User: The target is a predicted DNA-binding protein of the UPF0251 family from Desulfuromusa, possibly a single domain of it.

Target sequence: MSPRPRKPRKCCPSRRPADHMFKPAGTPVSKLQVVELEADELEALSLCDRDAMTQAEAGEQMEVSRGTVQRLVTSGRKKIIEALLSGHVLVIKPHD

Starting minibinder: SDEEILEFAKKLIEILKKLIKRAREEKKNGKSPEEIFVNLVTGLLILSAKFDKLDDLSEKNEEAKKLRKEKKKLMKKAWRIIS

Here is the predicted structure of the unmutated complex.
């Protein structure tokens, strides 16, 4: 992940790139806990939960085992739900 | 059992339909986009996790394949609400 899609552009003095951070509106970043979502977790979620692939199909595309996909989506779902319900900041870590 | 998985999946599909209907009504009634996003995405991710057994069964069961196709259509419709 690197190009600037329709996501918000970096505009604050944050140590993290603004393009990889999503936060609740109306709450200062200094008061928010951070949840870090790994790039492969996001990819697995996009294939399985957004695009509705089976975990086996996603595994073929990502070149990992089905079991690895299961662990990635389970972890990613938990992280996103935690952030949304608890008002945490989601930070998407780059590949590499 | 397979029959228990199919029965549960039918209930999950009805819940998914209600989630979509609620999100559309909230949007029509002017609820904030952030609140709609939080409620819908949380519900979609919870439902996705509960559909895993249906997805597995659909590789070998024709009724499960039909239900998975309906789930896939509804999930795509739901994600478009907040696209």
């Amino acid at each position: 992940m690197s190009p600037r899609p329709r996501k918000p552009r970096k505009c604050c003095p944050s140590r993290r790139p603004a393009d990889h951070m999503f936060k609740p509106a109306g709450t200062p970043v200094s008061k928010l806990q951070v949840v870090e979502l790994e790039a492969d977790e996001l990819e697995a979620l996009s294939l399985c939960d957004r695009d509705a692939m089976t975990q086996a199909e996603a595994g073929e595309q990502m070149e990992v085992s089905r079991g690895t996909v299961q662990r990635l989506v389970t972890s990613g779902r938990k992280k996103i739900i935690e952030a949304l319900l608890s008002g945490h900041v989601l930070v998407i870590k780059p590949h590499d | 059992s397979d029959e228990e998985i199919l029965e549960f999946a039918k209930k999950l599909i009805e819940i998914l339909k209600k989630l979509i209907k609620r999100a559309r009504e909230e949007k029509k009634n002017g609820k904030s986009p952030e609140e709609i996003f939080v409620n819908l995405v949380t519900g979609l991710l919870i439902l996705s996790a509960k559909f895993d057994k249906l997805d597995d069964l659909s590789e070998k069961n024709e009724e499960a394949k039909k239900l998975r196709k309906e789930k896939k259509k509804l999930m795509k419709k739901a994600w478009r609400i907040i696209s």

All structures and effects on binding here are computed, and none has been tested by experiment.

For the first round, how's binding affected by S48A?

Expert: It isn't, really, according to the prediction. Ser48, on the binder's second helix, rests against the target's Asp49, and alanine keeps that contact. The serine hydroxyl therefore seems dispensable. With no gain, the starting design remains the incumbent, the best design so far and the base for the next mutation.

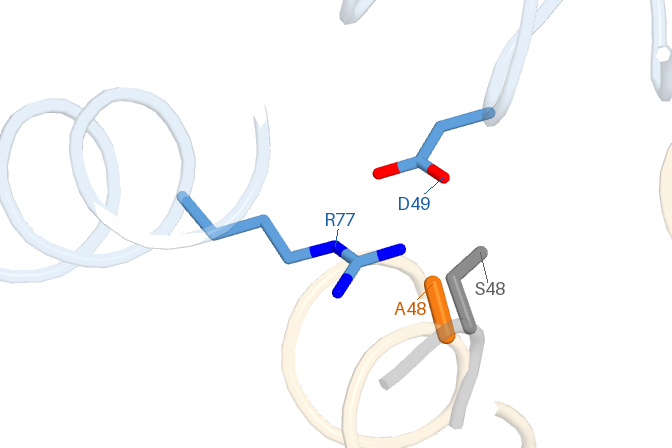
S48A beside target Asp49 and Arg77, with the old side chain in gray, the new one in orange and target residues in blue. Only one of the repeated predictions is pictured each time, with dashes for its possible hydrogen bonds; the text goes by what most predictions agree on, which may be fewer bonds.

User: Classify the effect of S48G on binding as increased, decreased, or unchanged.

Expert: Essentially unchanged, as modeled. Glycine gives up the serine's packing and only grazes target Asp49 and Arg77, which suggests that this side chain contributes little. The incumbent stays.

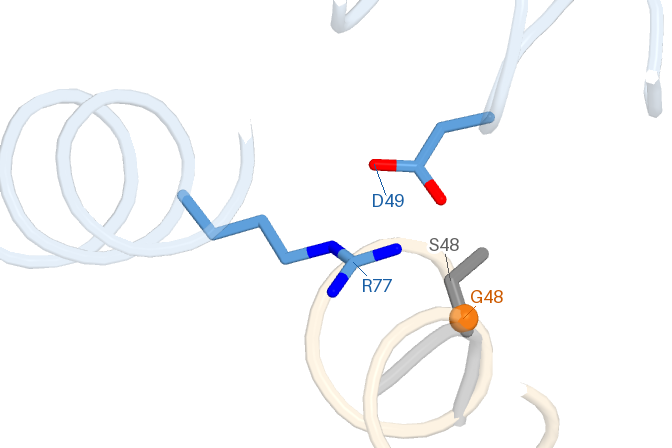
S48G with target Asp49 and Arg77.

User: Verdict on W79R?

Expert: Detrimental, with a large predicted loss. Trp79, on the binder's third helix, donates a hydrogen bond to the backbone of target Asp49 and lies against target Arg50. The variant has no reliably modeled pose, so its contacts are unknown. Arginine plausibly fails by replacing a broad aromatic face with a positive charge next to another. Trp79 stays.

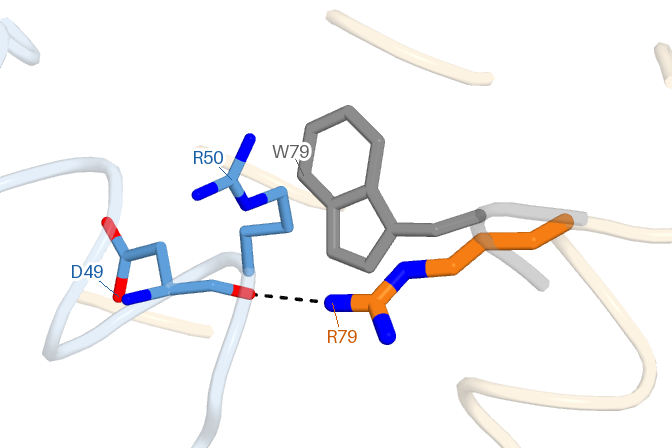
W79R with target Asp49 and Arg50.

User: Would you expect T42N+A49E to help this binder engage the target?

Expert: No, it should hinder engagement severely. On the binder's second helix, Thr42 meets target Leu85 and Ala49 meets target Arg77, but the variant cannot be placed with confidence. Asparagine may be too polar for the leucine, or glutamate too large for the alanine's space despite its complementary charge. The pair is dropped without revealing which is responsible.

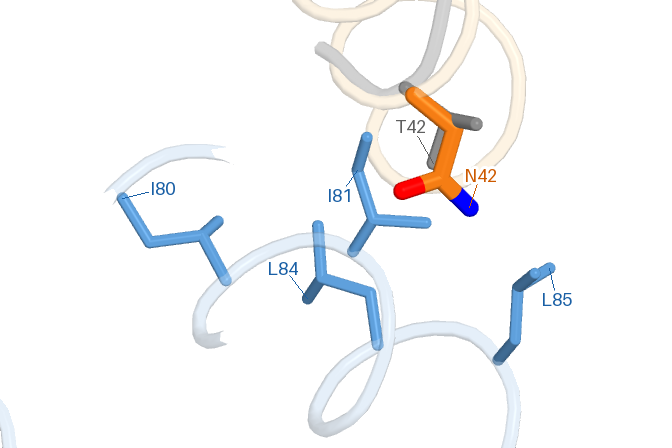
T42N with target Ile80, Ile81, Leu84 and Leu85.

User: How's binding affected by E34D+D52N?

Expert: Negatively, and by a wide predicted margin. Binder Glu34 only brushes target Pro24 and Ala25, whereas binder Asp52, farther along the second helix, forms a salt bridge with target Arg77. Neutral asparagine cannot make that charge pair. This is a plausible cause, but no dependable pose emerges and neither mutation is isolated. The incumbent holds.

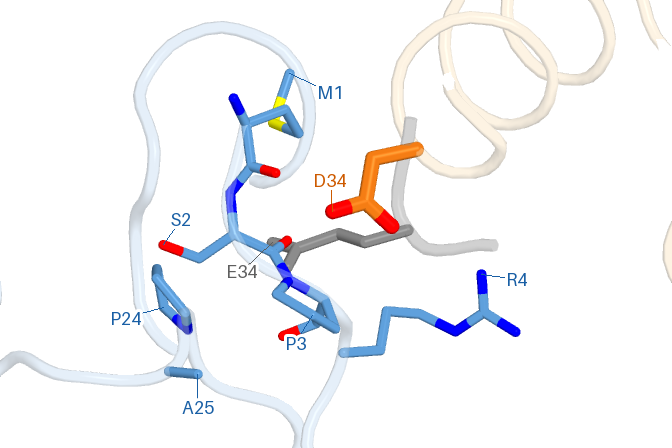
E34D with target Pro24, Ala25 and the target's N-terminal residues.

User: Classify the effect of F37Y+K72E: increased, decreased, or unchanged.

Expert: Sharply decreased in the prediction. Phe37, on the binder's second helix, skims target Leu84, and Lys72, on its third, leans on the target's loop residue Ala52. The mutations add a hydroxyl near a nonpolar surface and reverse a charge. Either could be costly, but without a trustworthy pose the contacts do not settle it. Neither is kept.

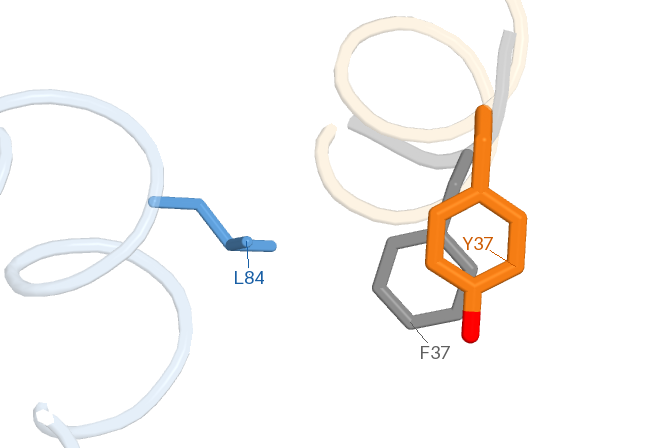
F37Y with target Leu84.

User: Verdict on T42W+L45Q?

Expert: Strongly detrimental, as computed. Binder Thr42 touches target Leu85, while binder Leu45, a helical turn away, nestles among target Asp49, Arg77, Ile80 and Ile81. The variant finds no convincing placement. Tryptophan might crowd the interface, and glutamine brings a polar amide to a largely hydrophobic site. The incumbent stays.

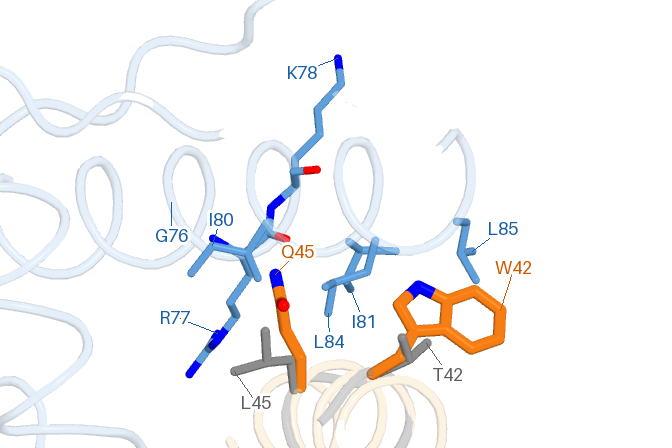
T42W+L45Q laid onto the incumbent's pose, with target residues including Arg77, Ile80, Ile81 and Leu85.

User: Would you expect L45I+S48V to help engagement?

Expert: No, it should be a major hindrance. Binder Leu45 and Ser48 both contact target Asp49, with the leucine also reaching Arg77, Ile80 and Ile81. Both replacements branch close to the backbone, which can hamper tight packing and is less favorable in a helix than leucine's shape. That remains an inference, since the variant's pose is uncertain. Both are discarded.

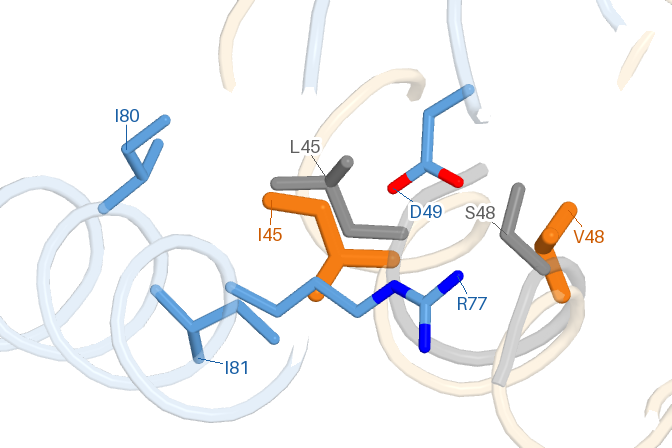
L45I+S48V laid onto the incumbent's pose, with target Asp49, Arg77, Ile80 and Ile81.

User: How's binding affected by D52W+E59N?

Expert: Very negatively, the prediction says. Binder Asp52 pairs with target Arg77, and binder Glu59 lightly touches target Ala56 and Arg66. The variant, which has no reliable pose, removes both acids from the second helix and adds a bulky ring. Lost attraction to the arginines or crowding could explain it. The incumbent is retained.

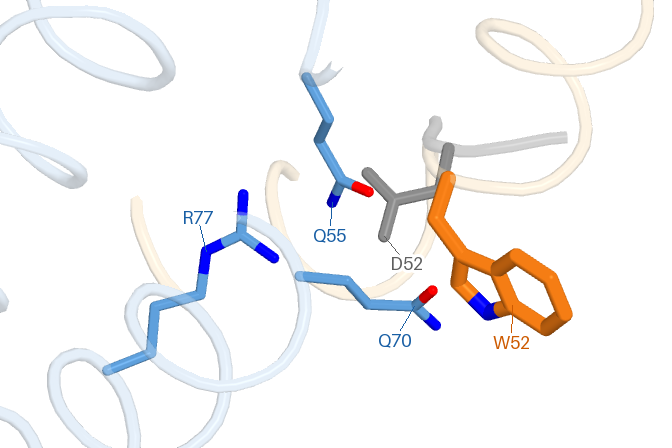
D52W with target Gln55, Gln70 and Arg77.

User: Classify the effect of L45Q alone: increased, decreased, or unchanged.

Expert: Greatly decreased, as modeled. Without binder Leu45 against target Asp49, Arg77, Ile80 and Ile81, no well-defined complex emerges. Burying an amide beside isoleucines probably costs its contact with water and returns little. This mutation could by itself account for the T42W+L45Q result, leaving tryptophan's effect unknown. Leu45 stays.

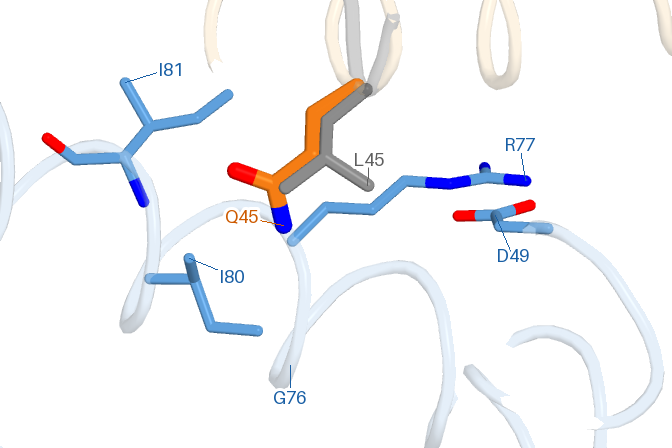
L45Q laid onto the incumbent's pose, with target Asp49, Gly76, Arg77, Ile80 and Ile81.

User: Verdict on T42V?

Expert: Beneficial, by the prediction. Binder Thr42 contacts target Leu85, while Val42 packs against both Leu84 and Leu85. Valine has nearly threonine's shape, with a methyl in place of the hydroxyl, so it likely matches these leucines better without needing more room. Elsewhere, binder Asp52 gains a hydrogen bond to target Gln55. This variant becomes the incumbent.

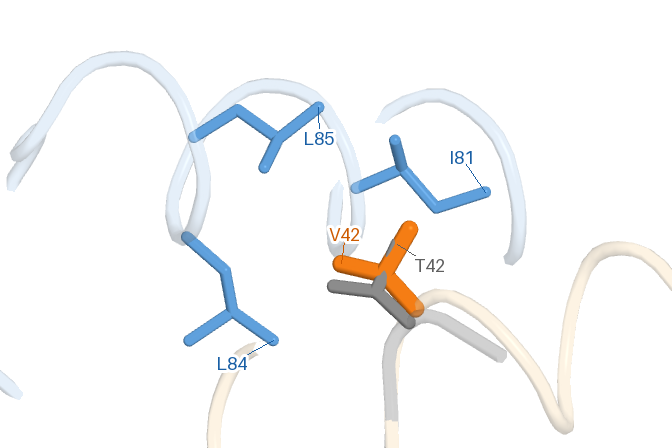
T42V with target Ile81, Leu84 and Leu85.

User: Would you expect L45F+I46W to help this binder engage the target?

Expert: No, it should hinder engagement badly. Binder Phe45 keeps the leucine's partners, target Asp49, Arg77, Ile80 and Ile81. Binder Ile46 grazes target Ile81, but Trp46 makes no lasting contact, and binder Ser48 loses its packing against target Asp49. The larger rings may disturb how the helix sits, though neither can be singled out. The T42V incumbent stands.

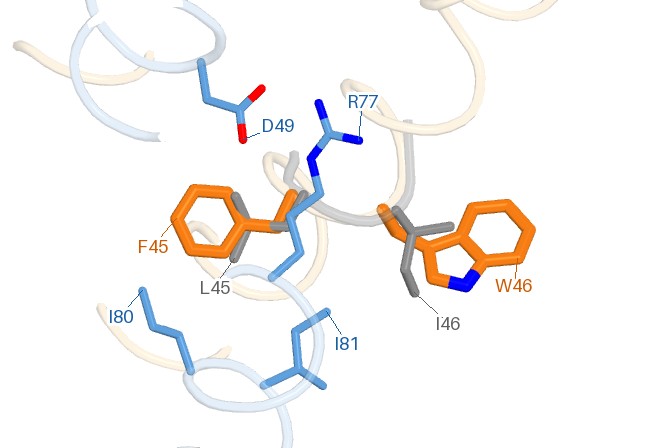
L45F+I46W with target Asp49, Arg77, Ile80 and Ile81.

User: How's binding affected by V38D+S48A?

Expert: Negatively, with a clear predicted drop. The partners do not change: on the binder's second helix, Asp38 meets target Leu84 as valine does, and Ala48 still meets target Asp49. Since S48A alone is neutral in the starting design, suspicion falls on V38D, which presses a charge against a leucine. A contact can persist while its chemistry worsens. Neither mutation is kept.

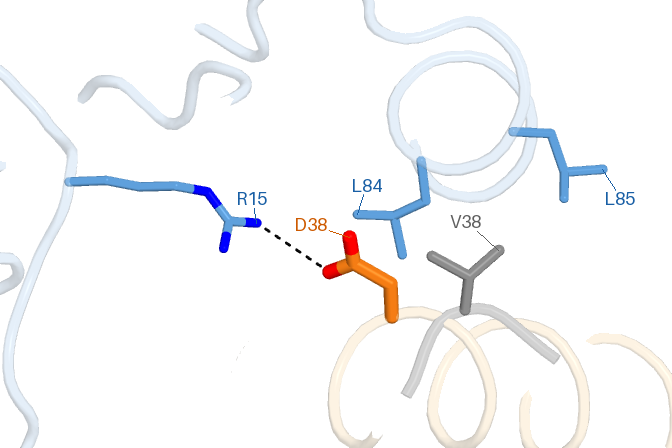
V38D with target Arg15, Leu84 and Leu85.

User: Classify the effect of A9G+M75I: increased, decreased, or unchanged.

Expert: Increased, as computed. Position 9, on the binder's first helix, makes no stable target contact as either residue. On the third helix, Met75 also has none, while Ile75 just reaches target Asp49 and Arg50. Isoleucine may fit the edge of the interface better, but such faint contacts hardly explain the gain or assign credit. Both mutations join T42V in the new incumbent.

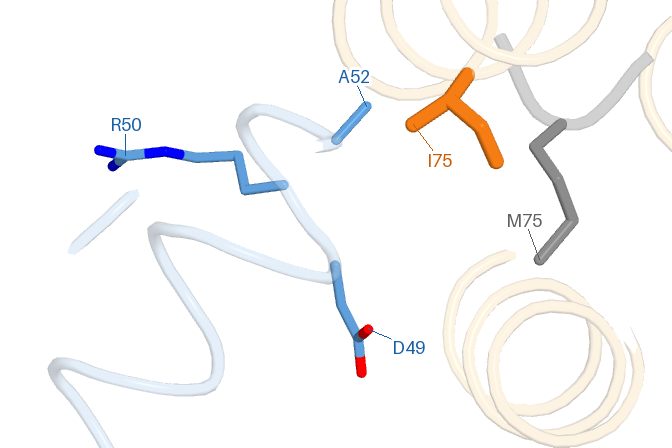
M75I with target Asp49, Arg50 and Ala52.

User: Verdict on S48G+D52E?

Expert: Beneficial in the prediction. Binder Glu52 preserves the salt bridge to target Arg77 and hydrogen-bonds to target Gln55 and Gln70, the latter a new partner. Binder Gly48 trades packing on target Asp49 for a light touch on Asp49 and Arg77. Glutamate's extra methylene plausibly supplies useful reach, and the earlier neutral S48G result fits that reading, although glycine could help in this combination. The pair is carried forward in the incumbent.

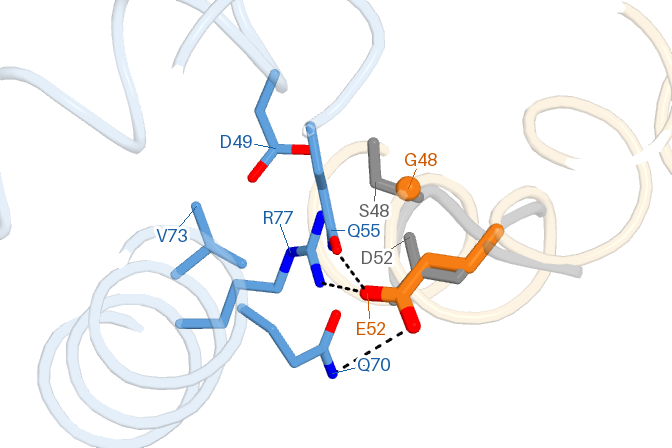
S48G+D52E with target Asp49, Gln55, Gln70, Val73 and Arg77.

User: Would you expect A49G to help engagement?

Expert: No, predicted engagement seems unaffected. Binder Ala49 sits against target Arg77, and glycine leaves only a glancing contact. The methyl apparently matters little, perhaps because binder Leu45 and Glu52 already engage that arginine. The incumbent keeps Ala49.

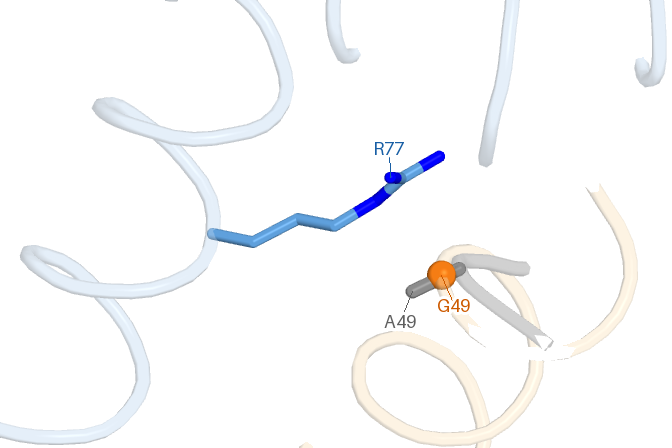
A49G with target Arg77.

User: How's binding affected by I15E+A64G?

Expert: Hardly at all, as modeled. Binder positions 15 and 64, on the first and third helices, have no persistent target contact before or after. Elsewhere, binder Glu59 exchanges a salt bridge with target Arg66 for a hydrogen bond to target Thr54, possibly an even trade. The incumbent is unchanged.

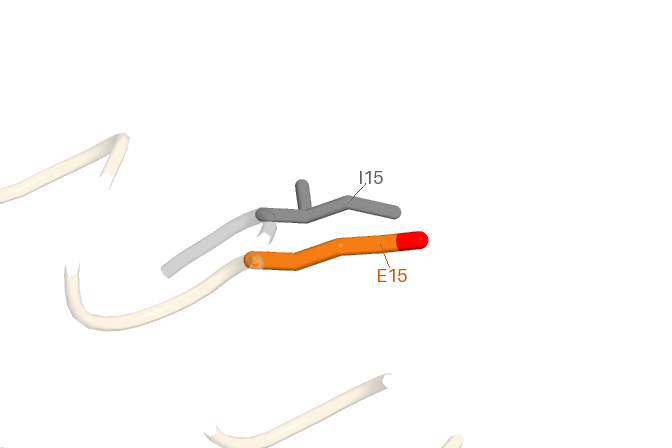
I15E, with no target residue close enough to be drawn.

User: Which design comes out best overall?

Expert: The one carrying A9G+T42V+S48G+D52E+M75I. It is predicted to be far better than the start, with a confidently modeled interface.

Final sequence: SDEEILEFGKKLIEILKKLIKRAREEKKNGKSPEEIFVNLVVGLLILGAKFEKLDDLSEKNEEAKKLRKEKKKLIKKAWRIIS

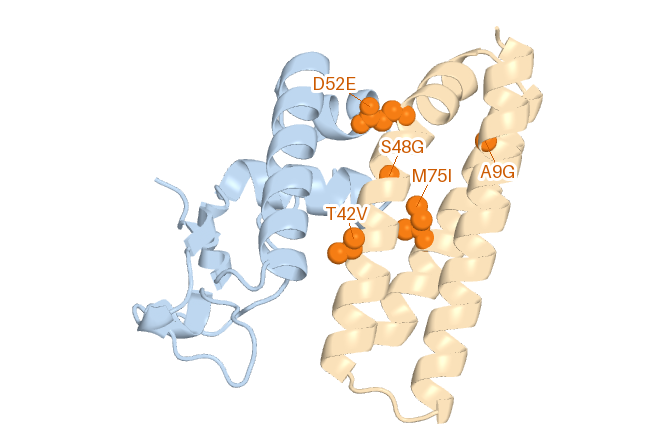
The final complex, with the target in pale blue, the binder in pale orange and side chains that differ from the start as orange spheres.

User: What does this target want from a binder?

Expert: The predictions favor a second helix that is nonpolar along one stretch and acidic along the next. Binder Val38, Val41 and Val42 cover target Leu84, with Val42 also reaching Leu85. Binder Leu45 fits among target Asp49, Arg77, Ile80 and Ile81, and every variant replacing it fares far worse. Small residues suit binder positions 48 and 49. Glutamate at 52, alongside Gly48, reaches target Arg77, Gln55 and Gln70, while binder Asp56 and Glu59 pair with target Arg66.

On the binder's third helix, the predictions favor keeping Trp79 against target Arg50 and the Asp49 backbone. Binder Arg68 forms a salt bridge with target Glu57 and a hydrogen bond to the backbone of target Ala52, against which binder Lys72 and Ile75 also pack.

The clearest things to avoid are glutamine at binder position 45 and arginine at 79. With less certainty, because the mutations come in pairs, the predictions also disfavor a charge at 38, loss of the acid at 52, charge reversal at 72, and extra bulk at 45, 46, 48 or 49.